# Side-chain substitutions in a minibinder against a Mycobacteriales phosphohydrolase

Target, a phosphohydrolase from Mycobacteriales (possibly a single domain of it): MRLVFDVSTPVIANHTVRSYLFARELAAAKGMRYDDEVVFLTCLLHDLGVTEHGAGSQRFEVDGADAAQRFLLSRGVAEERIRTVWEGIALHTSLGLAERFGAEQAVTFFGISLDIDGRERGLLSGEFVERVLQAWPRHDLGYAIADLIARDVAADPRKAPPFTFPALVHGSGITFEDVVANSGWGDRPVTP

Starting design, a 64-residue minibinder: MSFLERLIEEAEKEAEEEGLSGVKSLLVALFKTDDPETRERILEIAKKASERDEEAREIYKKHV

Predicted starting complex, target first:
């Protein structure tokens, strides 16, 4: 687990640590109980899919989850804990889904979401957030991570299935109307 | 042994091998606890690590 700090670039590594520290504070503010080590593992490993180490041919959330699973299996982690980590990583961009799977998946999602889009930042003290940002600088994470995702998708379009977060970031989105129009069923729009 | 204690022990081992990596790991542990005795132990380990690496020393100074 401590070796994970050595396999990520500074922008990604800092993001994973901030996600964990924010997840803990959000969970405390919400009165949630959770397995602290599982949340730690899930946060620290969650972006392996945007690293050379963890990248494959799937959307980065799934590549990352699979890479984390392989790593944790090699370390003898119990299968139930690995499944929780896998779910937390696979769902970490899926608002409304991650929260339904368990406390650790929810807490992980809250921390990662805060660090990306600022969701629920107001639940944390400004002093705490400033100390975290000072210790673990952002390095323009929002644009840096978007660039990494877009480059990976450009190199391998299989990483951006329709209606997924990677497809949205890359700008390769098709509409549901496009899907219907190309279905071959001959369905017709309902006129206003 | 608690998860926090395991984290501190691993960070101490890393600090003995690589001062910067160890100090970064100790900062995570420091954010996790308000216990004065535990915090003092973490900072003592980080101080030793900072003496071996200029970049680790800069990080240590910012948190002392």
């Amino acid at each position: 687990m401590r070796l994970v700090f050595d396999v990520s670039t500074p922008v990604i590594a800092n993001h994973t640590v901030r996600s964990y520290l924010f997840a803990r504070e959000l969970a405390a503010a919400k009165g949630m109980r959770y397995d602290d080590e599982v949340v730690f593992l899930t946060c620290l490993l969650h972006d392996l899919g945007v690293t050379e180490h963890g990248a494959g041919s799937q959307r980065f959330e799934v590549d990352g989850a699979d890479a984390a699973q392989r790593f944790l299996l090699s370390r003898g982690v119990a299968e139930e804990r690995i499944r929780t980590v896998w779910e937390g990583i696979a769902l970490h961009t899926s608002l409304g889904l991650a929260e339904r799977f368990g406390a650790e998946q929810a807490v992980t999602f809250f921390g990662i979401s805060l660090d990306i889009d600022g969701r629920e930042r107001g639940l944390l003290s400004g002093e705490f957030v400033e100390r975290v940002l000072q210790a673990w600088p952002r390095h323009d994470l929002g644009y840096a991570i978007a660039d990494l995702i877009a480059r990976d998708v450009a190199a391998d379009p299989r990483k951006a299935p329709p209606f997924t977060f990677p497809a949205l970031v890359h700008g390769s989105g098709i509409t549901f109307e496009d899907v219907v129009a190309n279905s071959g069923w001959g369905d017709r729009p309902v006129t206003p | 042994m608690s998860f926090l204690e395991r984290l501190i022990e691993e960070a101490e081992k890393e600090a003995e091998e690589e001062g910067l990596s160890g100090v970064k790991s100790l900062l995570v542990a420091l954010f996790k606890t308000d216990d004065p005795e535990t915090r003092e132990r973490i900072l003592e380990i980080a101080k030793k690590a900072s003496e071996r690496d200029e970049e680790a020393r800069e990080i240590y100074k910012k948190h002392v």

The site is largely helical. The target presents nonpolar and aromatic side chains (M1, F5, Y20, L21, F40, F128, V132, A135 and W136) among charged ones (R2, R24, R131, D36 and E37), and the binder meets them mainly with its first two helices. All structures and outcomes here are computed, and none has been tested by experiment. Each variant is made from the running best, initially the starting design, and compared with it.

## Helix 2 and the target's aromatic residues

The first variant is K24R, in binder helix 2, where the lysine lies against target W136. Predicted affinity rises, and this variant becomes the running best. The arginine contacts both F5 and W136 of the target, and binder L27 now meets W136 too. Arginine keeps the positive charge and ends in a flat guanidinium group, which may suit these aromatic rings better than an amine does.

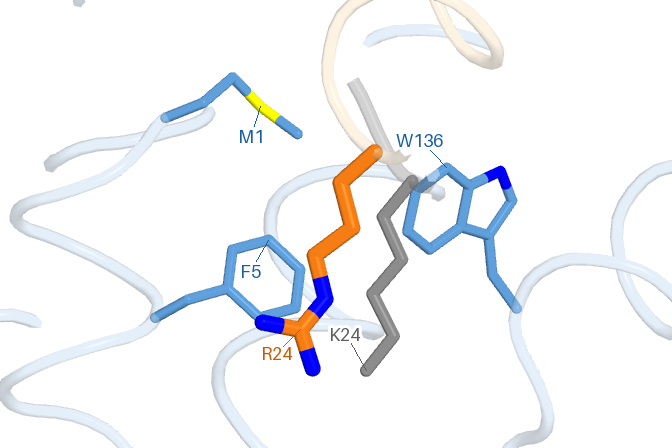
K24R beside target M1, F5 and W136, with the old side chain in gray, the new one in orange and the target's residues in blue. The close-ups each come from a single predicted structure, whose polar contacts are dashed; a bond that most other predictions lack is treated as absent in the text.

K32E reverses the charge of a helix 2 lysine that forms a salt bridge with target D36, hydrogen bonds to target Y20, and rests against Y20 and the target's like-charged R24. Predicted affinity falls sharply, and the complex can no longer be modelled with confidence. Glutamate might have paired with the target arginine, but losing the bridge and placing an acid near D36 probably cost more.

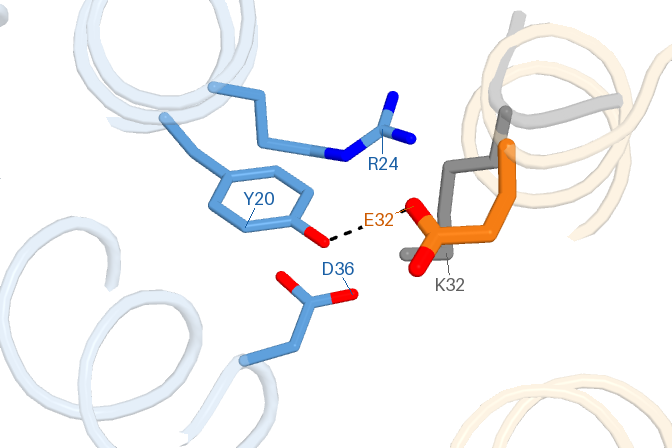
K32E with target Y20, R24 and D36.

L27D replaces the binder leucine that lies against target W136. The change is strongly disfavored by the calculation, which finds no reliable placement for the binder. A short, charged side chain is probably a poor cover for the indole ring and costly to strip of water.

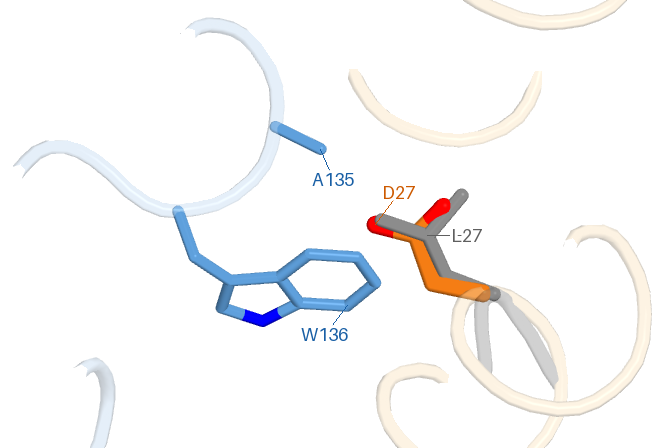
L27D near target A135 and W136.

In R24L, the binder arginine contacting target F5 and W136 becomes leucine. Predicted binding is greatly reduced, and the binder's position becomes uncertain. Aromatic neighbors evidently do not make this a simple hydrophobic pocket: the position seems to need the reach or positive charge that lysine and arginine share.

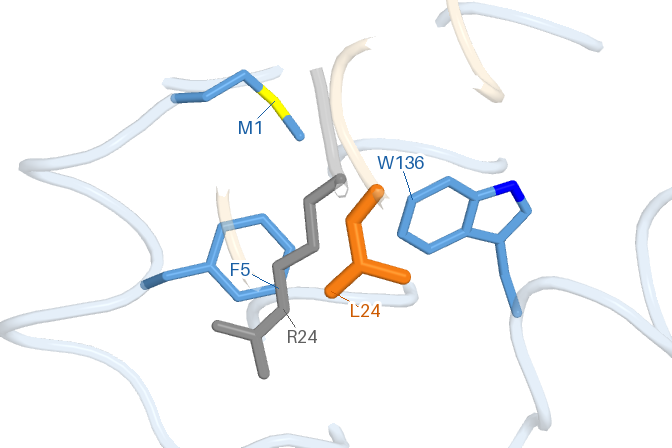
R24L with target M1, F5 and W136.

## Helix 1 and the adjoining loop

R6K alters the helix 1 arginine that forms a salt bridge with target E37. Predicted affinity is lower, so the arginine stays. Lysine preserves the bridge, while binder E14 gains a hydrogen bond to the backbone of target R2 and binder F31 gains contact with target F128. These contacts do not explain the decline, though arginine's ability to engage a carboxylate through two nitrogens may matter.

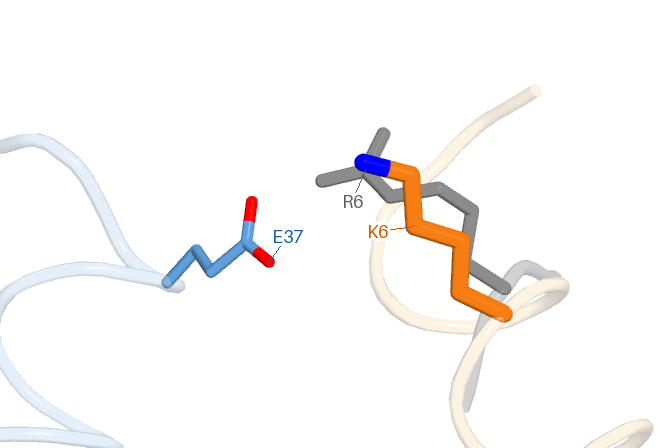
R6K opposite target E37.

E18D shortens an acidic side chain in the loop after helix 1, where the glutamate sits close to the like-charged target D6. Predicted affinity rises substantially, and the running best now carries E18D/K24R. The aspartate is no longer close to D6 and just grazes target R2. Removing one methylene probably eases the repulsion while keeping a negative charge near the arginine.

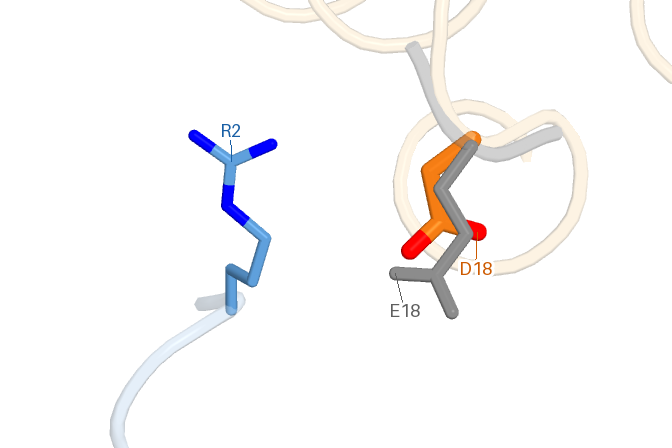
E18D beside target R2.

## Helix 4 and the contacts around target F40 and D36

Y60E changes a tyrosine in binder helix 4 that has no consistent contact with the target. It is computed to be highly unfavorable, and no dependable model of the complex emerges. Interface contacts cannot account for this. The tyrosine may instead support the binder's own fold, a role glutamate would fill poorly.

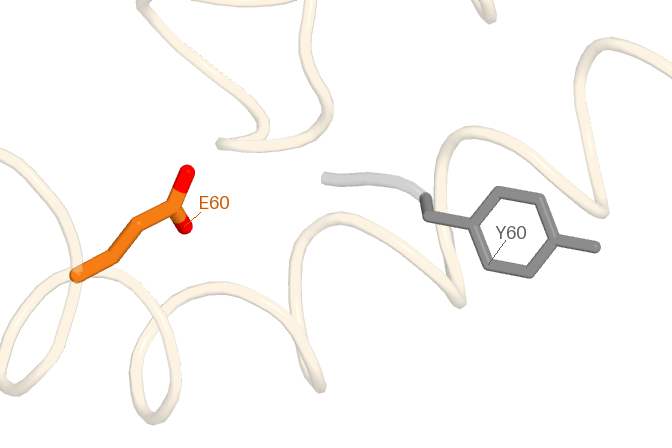
Y60E laid onto the earlier design's pose, with no target residue close enough to be drawn.

L7Y enlarges a helix 1 leucine that only brushes target F40. Predicted binding is reduced, and the substitution is dropped. The tyrosine does pack against F40, and binder F31 gains contact with target F128, so added contact is not enough. The larger, more polar ring may fit less comfortably between the two proteins.

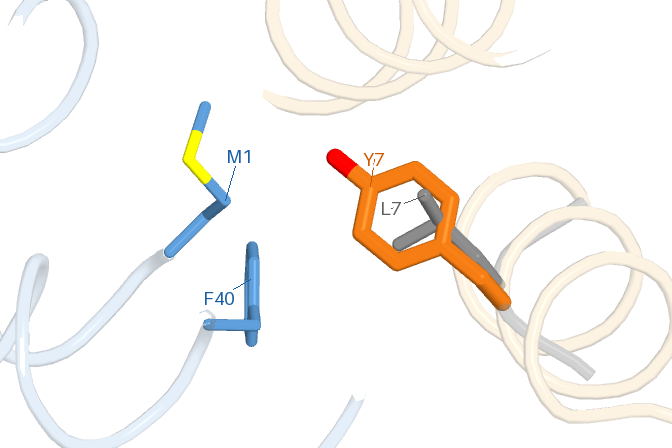
L7Y with target M1 and F40.

K32Y puts an aromatic ring in place of the binder lysine that engages target Y20, R24 and D36. Predicted affinity is much lower. The tyrosine packs against target R24 and D36 and hydrogen bonds to the latter, but the salt bridge and the Y20 contacts are gone, and binder L27 leaves target W136. A neutral hydrogen bond appears to be a poor substitute for the charge pair.

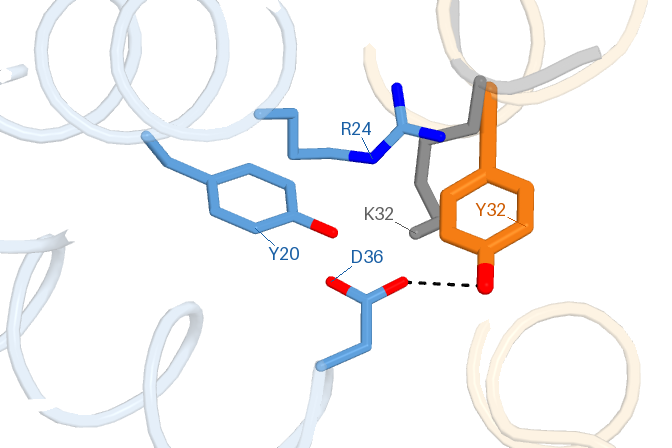
K32Y among target Y20, R24 and D36.

K32R replaces the same lysine, the partner of target D36 and Y20, with another basic residue. The calculation disfavors it, though less severely than glutamate or tyrosine, and lysine is retained. Arginine reproduces all of the lysine's contacts, so these leave the difference unexplained. Its bulkier charged group may be harder to accommodate beside target R24.

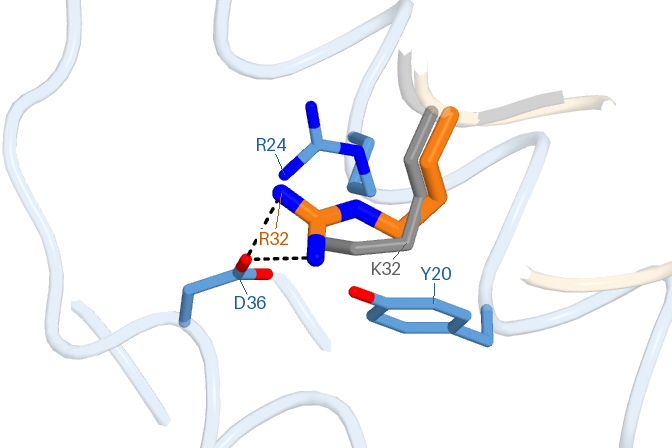
K32R with target Y20, R24 and D36.

## The binder's C-terminal end and the surface around target M1

V64I adds a methylene to the binder's C-terminal residue, which makes no lasting contact with the target. Predicted binding is improved, and E18D/K24R/V64I becomes the running best. The isoleucine also stays clear of the target, so the interface offers no explanation. Better packing within the binder is one possibility.

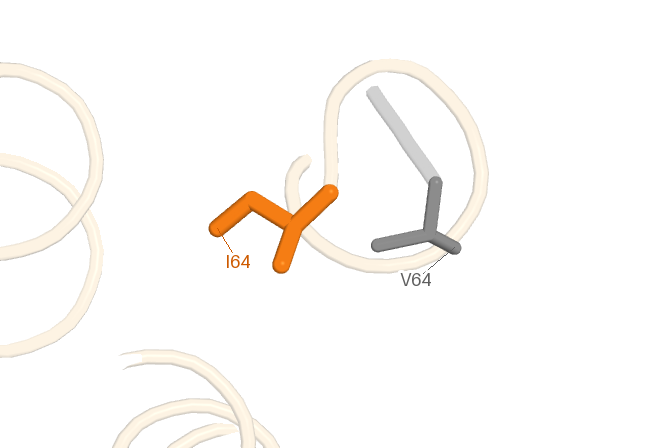
V64I, with no target residue near enough to be drawn.

V28L lengthens a helix 2 valine that in the running best touches target M1, Y20 and W136. Predicted binding is essentially unchanged, and valine is kept. Leucine retains M1 and Y20 but trades W136 for target L21 and F40, while binder K32 no longer packs against Y20. The gains and losses plausibly cancel.

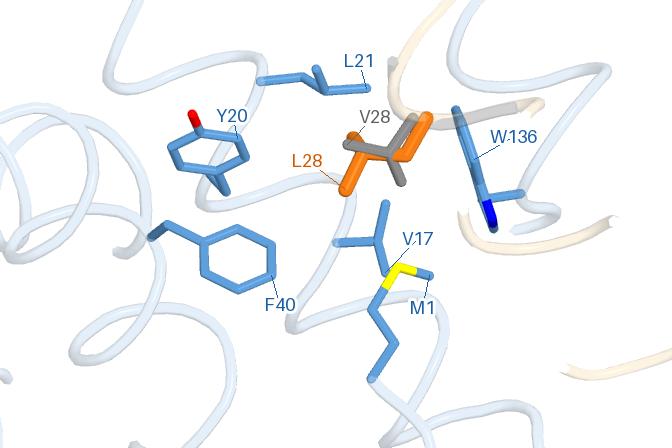
V28L surrounded by target M1, V17, Y20, L21, F40 and W136.

S25A removes the hydroxyl from a helix 2 serine in marginal contact with target M1. Predicted affinity stays about level, so the running best stands. Alanine touches M1 just as lightly, which suggests that the hydroxyl contributes little.

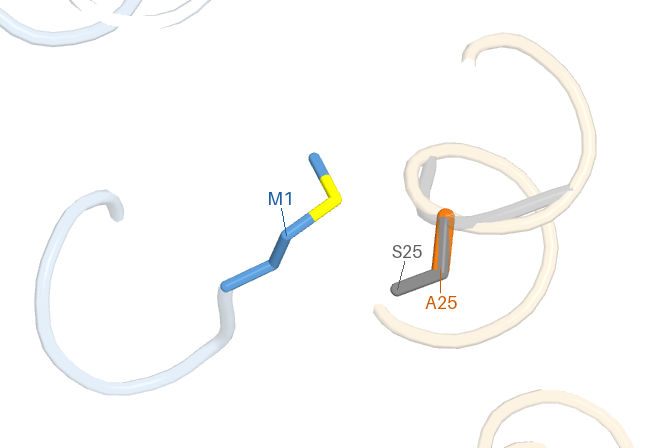
S25A next to target M1.

K61R exchanges basic residues at a helix 4 position with no persistent target contact. The calculation is indifferent to the change, which is not carried forward. Arginine likewise makes no stable contact, and preserving the charge away from the interface probably disturbs little.

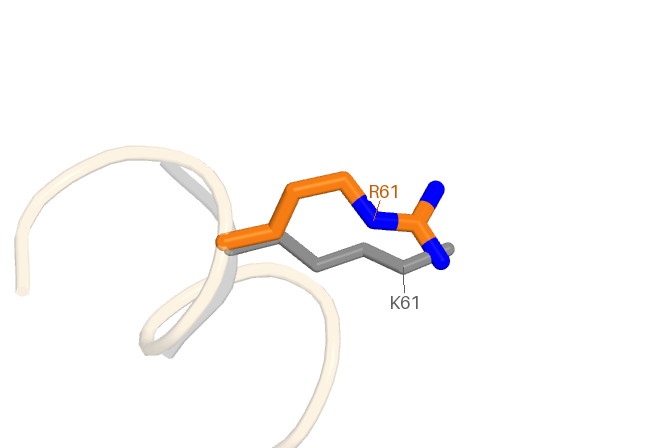
K61R, with no target residue within drawing range.

## Contacts at target F5 and F40

R24K restores the original lysine at binder position 24, where the arginine now contacts only target F5. Predicted affinity falls, and arginine remains. Lysine touches both F5 and W136, so simply reaching these rings cannot explain the preference for arginine.

The loop region also rearranges. Binder E14 exchanges its salt bridge with target R2 for a hydrogen bond to that residue's backbone, binder E17 takes over the bridge, binder S21 loses contact with R2, and binder D18 comes close to target D6. Arginine may therefore help seat the binder so that its loop avoids this repulsion.

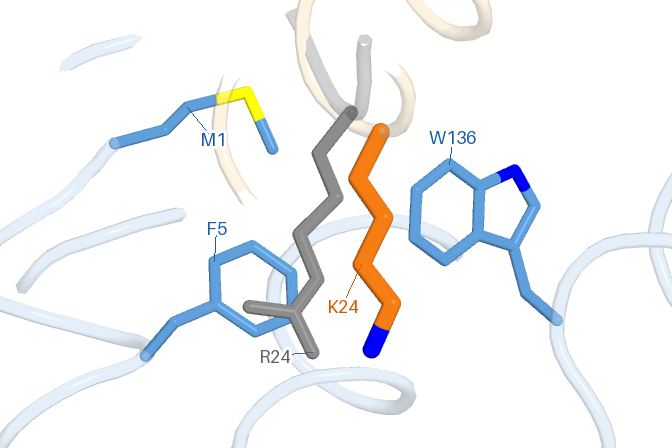
R24K with target M1, F5 and W136.

F3W enlarges the helix 1 phenylalanine that lies against target D36, E37 and F40. The substitution is computed to be unfavorable and is not kept. Tryptophan contacts the same residues, but binder K32 stops packing against target Y20. The larger ring may nudge the neighboring contacts out of place.

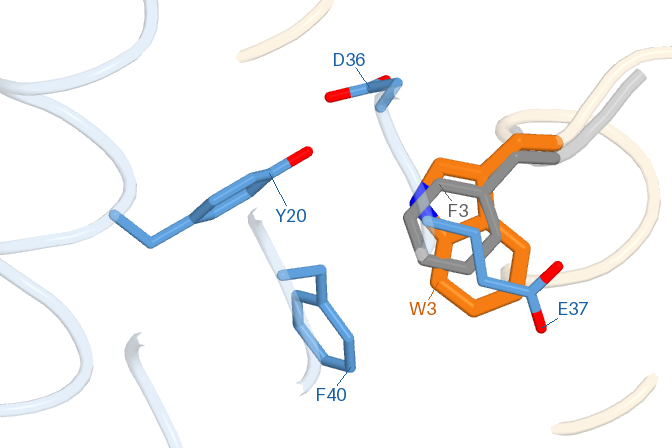
F3W with target Y20, D36, E37 and F40.

## The resulting design

The overall best carries E18D/K24R/V64I. Its predicted affinity is far higher than that of the starting design, and its interface is modelled with confidence. In this model, binder E14 and D18 both form salt bridges with target R2, and binder S21 rests against the same arginine.

Final sequence: MSFLERLIEEAEKEAEEDGLSGVRSLLVALFKTDDPETRERILEIAKKASERDEEAREIYKKHI

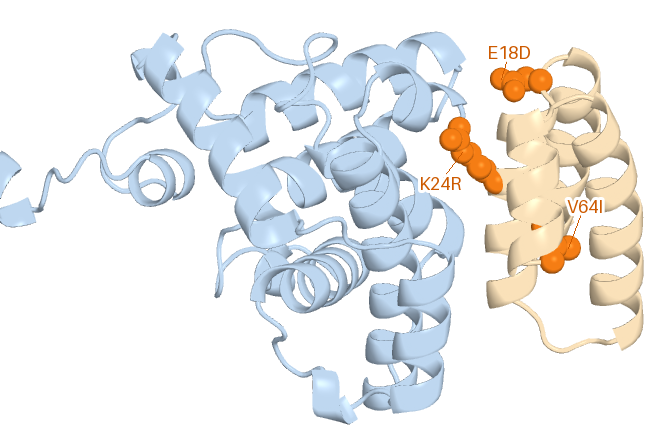
The whole final complex, with the target in pale blue, the binder in pale orange and the side chains that differ from the start as orange spheres.

## What the target asks of a binder

The predictions favor a nonpolar face on binder helix 2: leucine at position 27 against target W136, and valine or leucine at 28 against target M1 and Y20. Binder F31 covers target L21, R131, V132 and A135, and binder H63 also meets A135, although neither position was varied. On helix 1, phenylalanine is preferred to tryptophan at position 3, and leucine to tyrosine at 7.

At the charged positions, shape appears to matter alongside sign. The calculation prefers arginine at binder position 6 for target E37, lysine at 32 for target D36 and Y20, and arginine at 24 beside target F5. At 18 it strongly prefers the shorter aspartate, which together with binder E14 can pair with target R2 while avoiding target D6.

The largest predicted losses come from removing the positive charge at binder position 24 or 32, or placing an acid at 27 or 60. Residues outside the interface thus deserve attention too, with tyrosine favored at 60 and isoleucine at 64, whereas the conservative changes at 25 and 61 make little difference. An added contact or a larger side chain does not by itself improve predicted binding.